The target, a STAS domain-containing protein from Nocardiaceae, asks a binder to satisfy two kinds of chemistry at once. An exposed strand edge offers backbone groups that need hydrogen-bond partners, while the helices beside it present a largely hydrophobic surface bordered by polar side chains.

Target sequence: MQDTPRPPSVITAVAANRRGTIALRATEQGIPIDIRIHHSELRYGGARLATEIMALSARAAMEAGVRHRLELEADGVPADIVNALGLATREQLADAQAAEEHTDTAPTTWMRSI

Starting design, a 70-residue minibinder: SEILRIEDPEGLVKKKSVENAIEKVNKKGIGRMILVKEAPDYMDIRVEGYKSDEEAFEMIRDFFDELLNQ

Structure prediction before any mutation:
Amino acid sequence: MQDTPRPPSVITAVAANRRGTIALRATEQGIPIDIRIHHSELRYGGARLATEIMALSARAAMEAGVRHRLELEADGVPADIVNALGLATREQLADAQAAEEHTDTAPTTWMRSI
Amino acid sequence: SEILRIEDPEGLVKKKSVENAIEKVNKKGIGRMILVKEAPDYMDIRVEGYKSDEEAFEMIRDFFDELLNQ
Repeated sequence: MQDTPRPPSVITAVAANRRGTIALRATEQGIPIDIRIHHSELRYGGARLATEIMALSARAAMEAGVRHRLELEADGVPADIVNALGLATREQLADAQAAEEHTDTAPTTWMRSI
Repeated sequence: SEILRIEDPEGLVKKKSVENAIEKVNKKGIGRMILVKEAPDYMDIRVEGYKSDEEAFEMIRDFFDELLNQ
């Protein structure tokens, strides 16, 4: 018997906005578990804040889904079965992140990294 | 359930305002928010009793709307 780790039934991931003032952890279904909000975000109103939280939850859910996909692939689950689960791909996550950066109007990430 | 943490290192968010917002959200009957921890630089609110993601987001949206209307 090599090992018997029984993973938790819930895979989660973290996402945060560019300002670092909102961060959350969510399941692959997008259920938020922990949400941190700096008080400076309160000035924007609940509707905008809820929209940002929902966007971050969707991104975290994509990241959790990618993690789940990678775990199944590492365990040898056939690609047809993995794809049938509808888990996010790395490409889908990257596309969603690029779309968010475009609408955020932030400078390109290469400028920020330097 | 989930924990909503409001980070307030400058002490700008009044506890009473948070409690009032919680009360108004709870009256809607979607679920329940409970202030479970407070510290000089943050407050933690447990959000529970919702039946879907959409309900959880609605409670959080309503909470912040009420908090701003203080």

The binder's first strand pairs with the target's backbone from I33 to H39, and its second helix lays F57 and F64 against the hydrophobic surface. All structures here are predictions, and every effect on binding is computed from them rather than measured. Each variant is made from, and compared with, the best design so far.

## Variant 1: L4M

Problem: Binder L4, in the first strand, rests against target I35 and I37. What does a more flexible methionine do here?

Solution: The modelled interface is about the same, and leucine stays. Methionine touches only target I37, which suggests some latitude in hydrophobic shape.

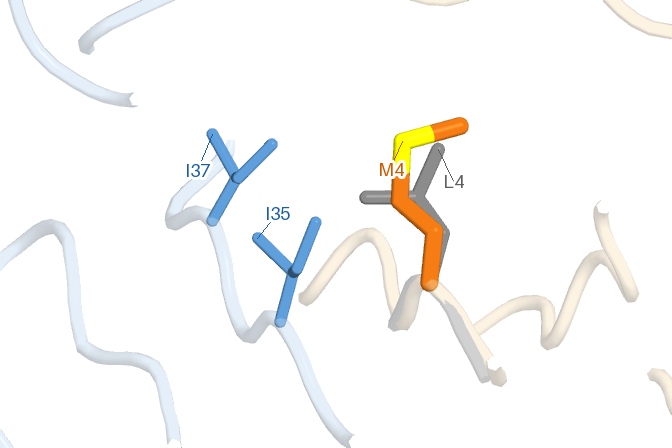
L4M beside target I35 and I37, with the old side chain gray, the new one orange and target residues blue. Dashes in these pictures mark polar contacts in a single prediction; some don't hold up in repeat predictions, and the text doesn't count them.

## Variant 2: D65G

Problem: Binder D65, in the second helix, hydrogen-bonds to the backbone of target G46. What follows if glycine replaces it?

Solution: The modelled interface deteriorates, so aspartate is kept. The variant cannot be placed on the target with confidence. Glycine removes the hydrogen-bonding side chain and may also loosen the helix.

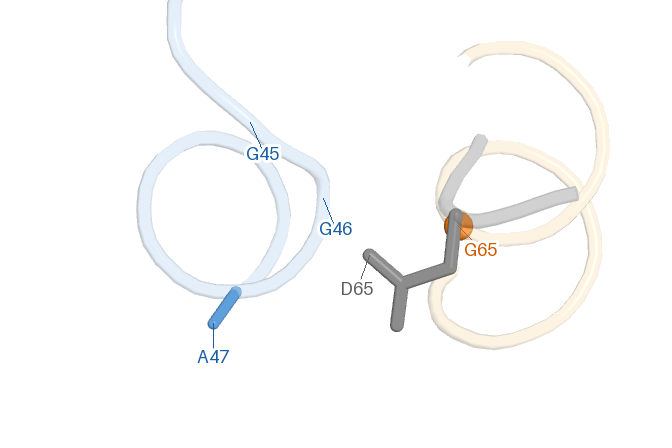
D65G with target G45, G46 and A47.

## Variant 3: V47I

Problem: Binder V47, in the third strand, has no consistent contact with the target. Does the larger isoleucine matter?

Solution: The prediction hardly moves, and valine remains. Isoleucine also makes no lasting contact, probably because the position lies away from the interface.

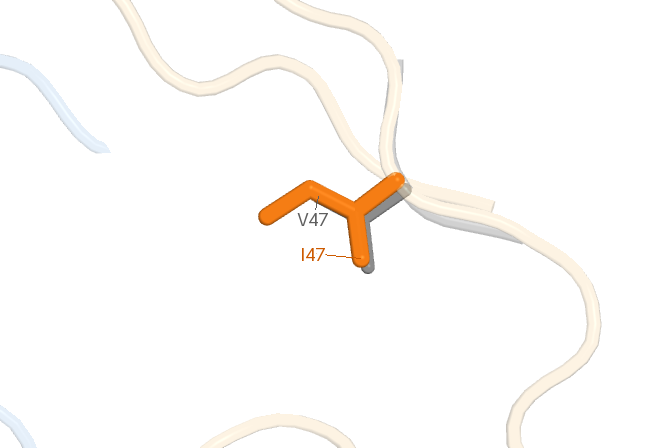
V47I, with no target residue near enough to draw.

## Variant 4: E7N

Problem: Binder E7, in the first strand, forms a salt bridge with target R36, touches H38 and pairs with the backbone of I37 and H39. How does asparagine fare?

Solution: It brings a predicted loss and is not kept. No reliable binding arrangement emerges, so the cause is uncertain, but glutamate's length or charge may help seat this end of the strand.

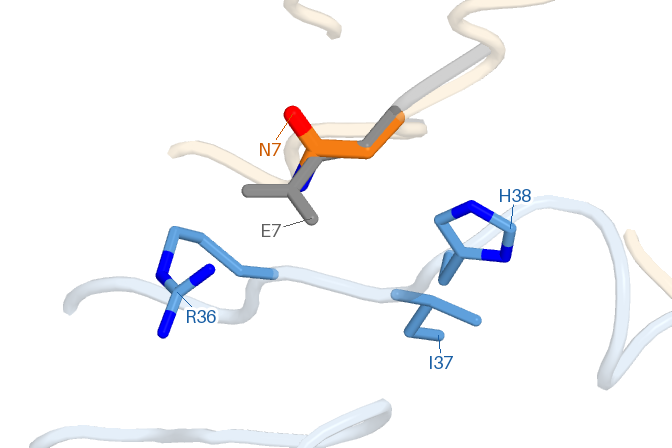
E7N laid onto the earlier design's pose, with target R36, I37 and H38.

## Variant 5: D53K

Problem: Binder D53, in the second helix, only grazes the target loop of Q29, G30 and I31. What happens with a longer, oppositely charged lysine?

Solution: The modelled interface improves greatly, and this becomes the best design so far. Lysine hydrogen-bonds to the backbone of target Q29 and lies against G30. The likely advantage is its reach and its ability to donate a hydrogen bond to a carbonyl oxygen, which a charged aspartate cannot do.

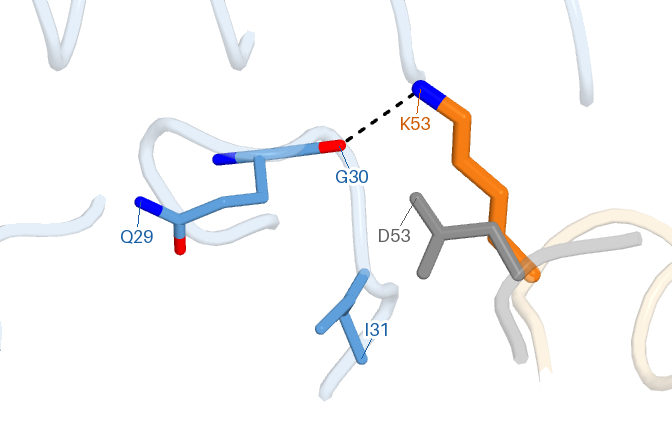
D53K with target Q29, G30 and I31.

## Variant 6: L68M

Problem: Binder L68, near the end of the second helix, now leans on target R43. What does methionine change?

Solution: The modelled interface holds level, and leucine stays for now. Methionine meets target L42, G45 and G46 instead, while binder R61 loses its contact with G46. These changes may offset each other.

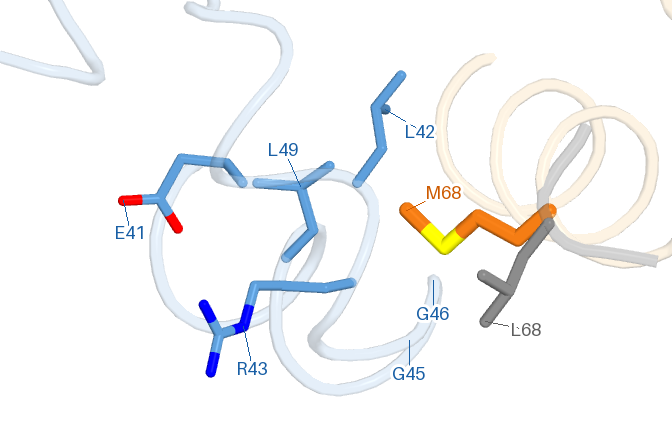
L68M amid target residues including L42, R43, G45 and G46.

## Variant 7: E10H

Problem: Binder E10, in the loop after the first strand, hydrogen-bonds to target H39. How does histidine compare?

Solution: There is no clear predicted change, so glutamate remains. Histidine makes no regular target contact, suggesting that the original, probably water-exposed bond contributes little.

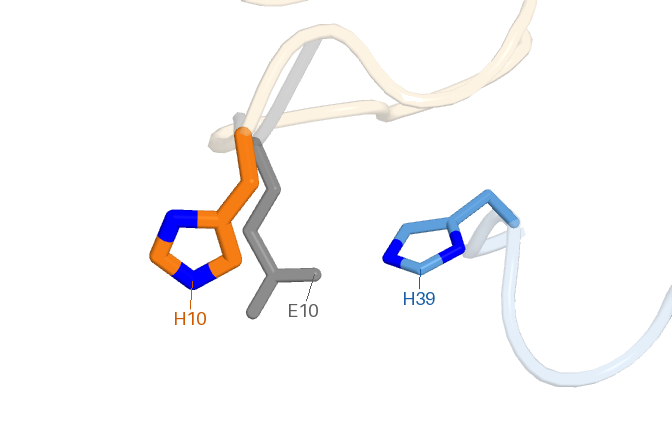
E10H with target H39.

## Variant 8: D65H

Problem: Binder D65 still bonds to the backbone of target G46. What is the effect of a polar ring, histidine, in its place?

Solution: The predicted loss is large, and aspartate stays. Histidine fails to engage the target, and binder R61 loses touch with target G46. Since glycine also fared poorly, the site probably favors a compact hydrogen-bond acceptor, whose negative charge would suit the start of the target helix at G46.

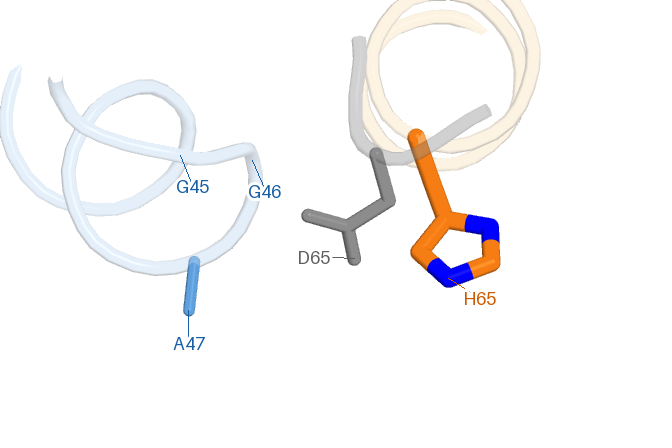
D65H with target G45, G46 and A47.

## Variant 9: P9A

Problem: Binder P9 sits in a loop against target H38. What comes of exchanging its rigid ring for alanine?

Solution: The modelled interface is essentially unchanged, and proline is retained. Alanine has no persistent target contact, so the ring's touch on target H38 appears dispensable.

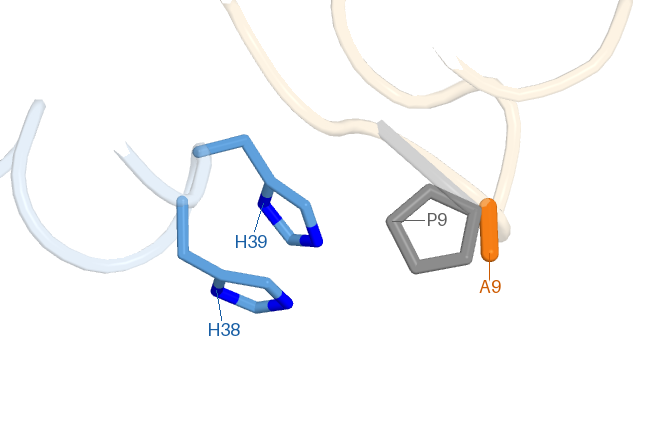
P9A with target H38 and H39.

## Variant 10: R61V

Problem: Binder R61, in the second helix, lies across target G46, A47 and A50. How does a short, uncharged valine perform?

Solution: Neither a gain nor a loss is predicted, and arginine stays. Valine still reaches target G46 and A50. Binder F57 trades target M54 for L24, binder V13 gains target H39, and binder I60 gains target I35. Nonpolar contact seems to matter more here than charge.

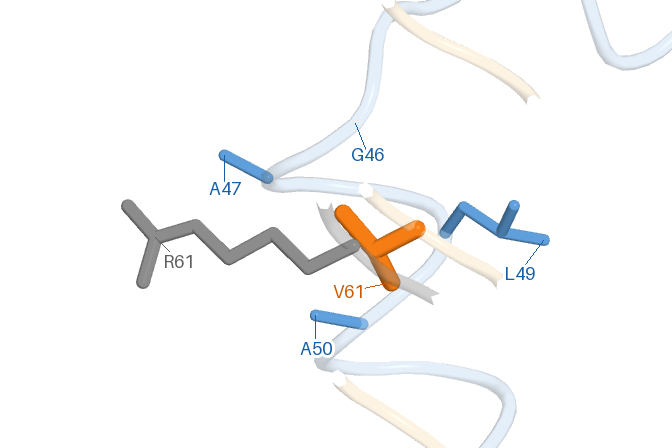
R61V with target G46, A47, L49 and A50.

## Variant 11: E7N

Problem: With K53 in the binder, E7 pairs with the backbone of target I37 and H39 and touches H38, but shows no salt bridge. What does asparagine do in this setting?

Solution: Again the modelled interface deteriorates, and glutamate is kept. Asparagine preserves the same contacts, so they do not explain the result. Longer-range attraction between glutamate and target R36 is one possibility.

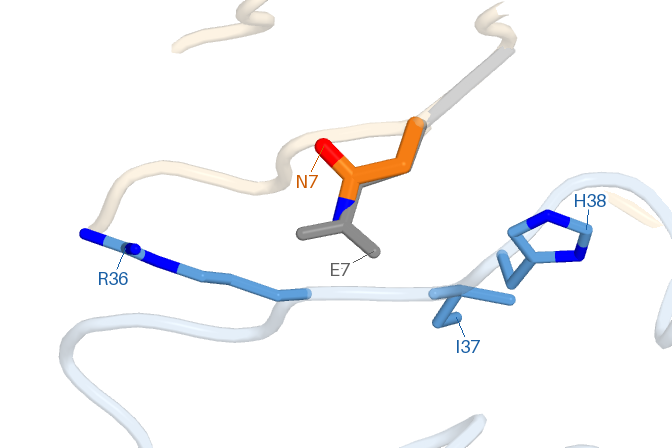
E7N with target R36, I37 and H38.

## Variant 12: L12H

Problem: Binder L12, a loop residue, rests on target H39. What happens with histidine, which can also hydrogen-bond?

Solution: The prediction is much the same, and leucine remains. Histidine both touches and bonds to target H39, but binder E10 loses its own bond there and binder P9 leaves target H38. The loop apparently just exchanges contacts.

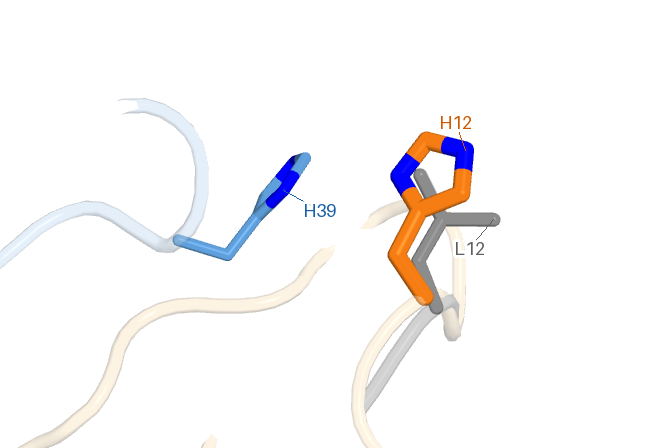
L12H with target H39.

## Variant 13: Y50L

Problem: Binder Y50, in a loop, lightly brushes target I31 and P32. Does leucine make a difference?

Solution: The modelled interface stays comparable, and tyrosine is retained. Leucine makes no stable target contact. Binder V13, K53 and I60 pick up target H39, I31 and I53 respectively, while binder E2 loses target P32. The ring seems peripheral.

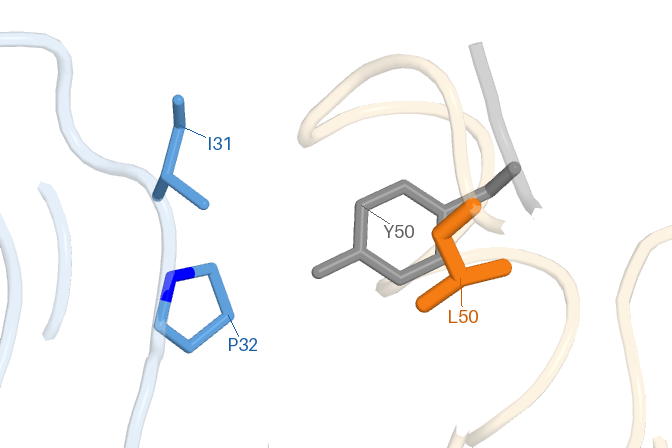
Y50L with target I31 and P32.

## Variant 14: L68K

Problem: Binder L68 lies against target R43. What results from placing lysine beside that arginine?

Solution: The result is a predicted gain, and L68K joins D53K in the best design so far. Lysine rests on target R43 as leucine did, so the contacts offer no clear explanation. Unlike leucine or methionine, it may combine packing with a well-solvated tip at this exposed edge.

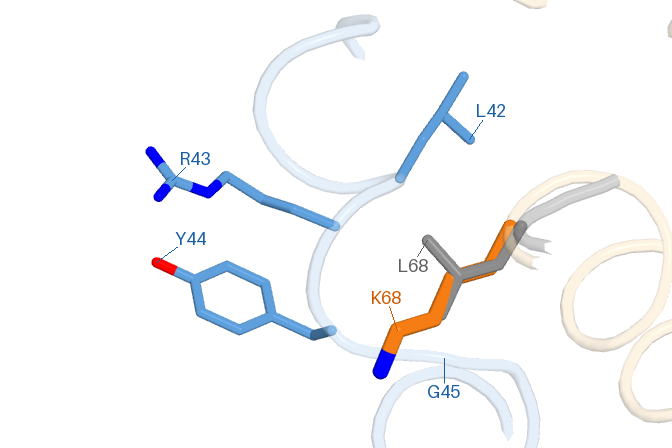
L68K with target L42, R43, Y44 and G45.

## Variant 15: E10D

Problem: Binder E10 hydrogen-bonds to target H39. What if the side chain is shortened to aspartate, keeping its charge?

Solution: Little changes in the prediction, and glutamate stays. Aspartate scarcely reaches target H39, and binder D8 loses contact with that residue. As with E10H, the hydrogen bond appears optional.

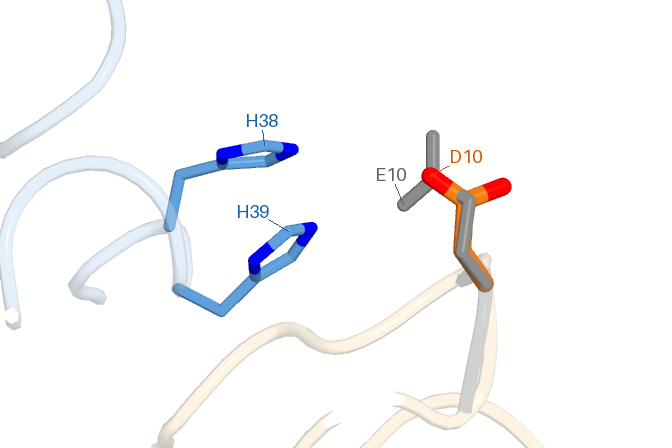
E10D with target H38 and H39.

## Variant 16: R5D

Problem: Binder R5, in the first strand, pairs with the backbone of target I35 and I37 and lies alongside target R36. How does a negatively charged aspartate fare?

Solution: The modelled interface deteriorates, so arginine is kept. The binder shifts, leaving its D5 disengaged, its E2 off target P32 and I33, and its I3 unpaired from I33. Binder D41 instead pairs with the backbone of target H39, and binder Y42 meets target R36 and H38. Aspartate's poor fit to strands may contribute, as may repulsion from acidic neighbors such as binder E7 or target D34.

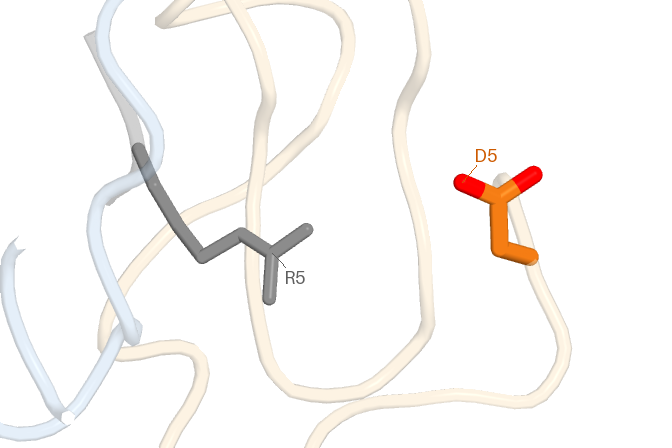
R5D with the old binder laid onto the new pose and no target residue near enough to draw.

## Variant 17: R5E

Problem: Binder R5 again starts beside target R36, paired with I35 and I37. What does glutamate, longer and more at home in strands than aspartate, do?

Solution: A large predicted loss follows, and arginine stays. The binder shifts again, E5 is disengaged, and the same first-strand contacts disappear. Binder P40 and D41 now bond to target H39, with binder Y42 on target R36. Both acids disrupt the pairing, which points to negative charge or the loss of arginine's packing more than to strand preference.

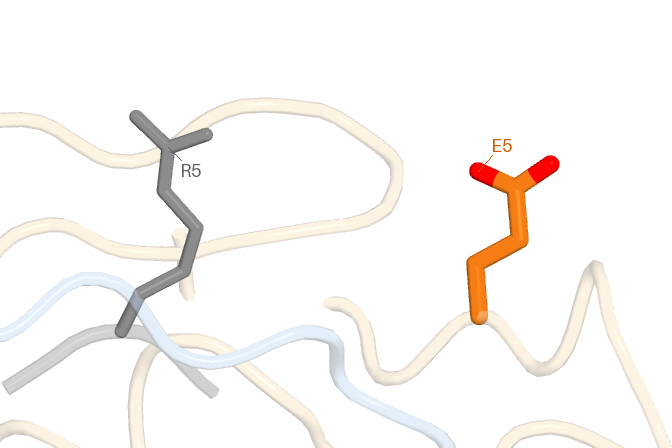
R5E with the old binder laid onto the new pose and no target residue within drawing range.

## Variant 18: E2L

Problem: Binder E2, at the start of the first strand, lies against target P32 and I33. What does leucine do there?

Solution: The modelled interface improves, and the substitution is kept. Leucine touches the same target residues, and binder V13 gains contact with target H39. A hydrophobic side chain probably suits the proline and isoleucine better than a carboxylate that prefers water.

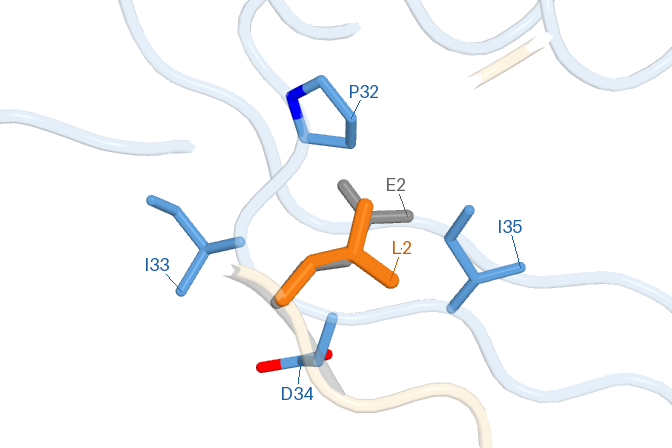
E2L with target P32, I33, D34 and I35.

## What this target wants

The best design overall is E2L/D53K/L68K, a large predicted gain over the start with a confidently modelled interface.

Final sequence: SLILRIEDPEGLVKKKSVENAIEKVNKKGIGRMILVKEAPDYMDIRVEGYKSKEEAFEMIRDFFDELKNQ

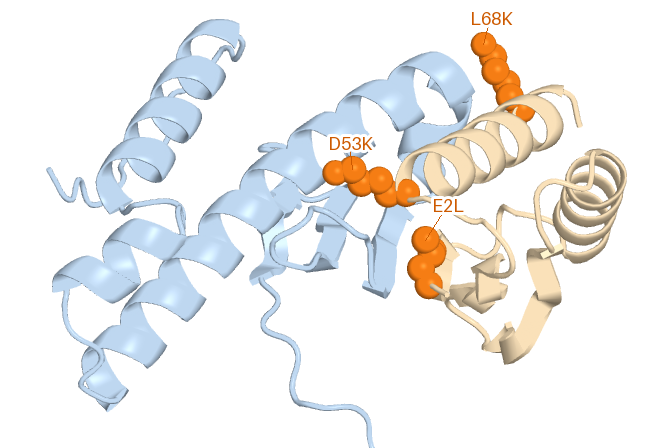
The whole final complex, with the target pale blue, the binder pale orange and side chains that differ from the start as orange spheres.

The predictions favor a binder strand whose I3, R5 and E7 pair with the target's backbone from I33 to H39. Side chains matter along this strand too: leucine at binder position 2 against target P32 and I33, leucine or methionine at 4, arginine at 5, and glutamate at 7, which forms a salt bridge with target R36 in the final model.

On the binder's second helix, F57 covers target P32, I53 and M54, while F64 covers target I37, L42 and L49, though neither phenylalanine was varied. Around them, the models favor polar side chains that reach the target's backbone: lysine at 53 for Q29, aspartate at 65 for G46, and lysine at 68, which bonds to R43 in the final model.

Binder positions 9, 10, 12, 47, 50 and 61 tolerate the substitutions tried, without predicted benefit. What the predictions disfavor is an acid at position 5, asparagine at 7, and glycine or histidine at 65.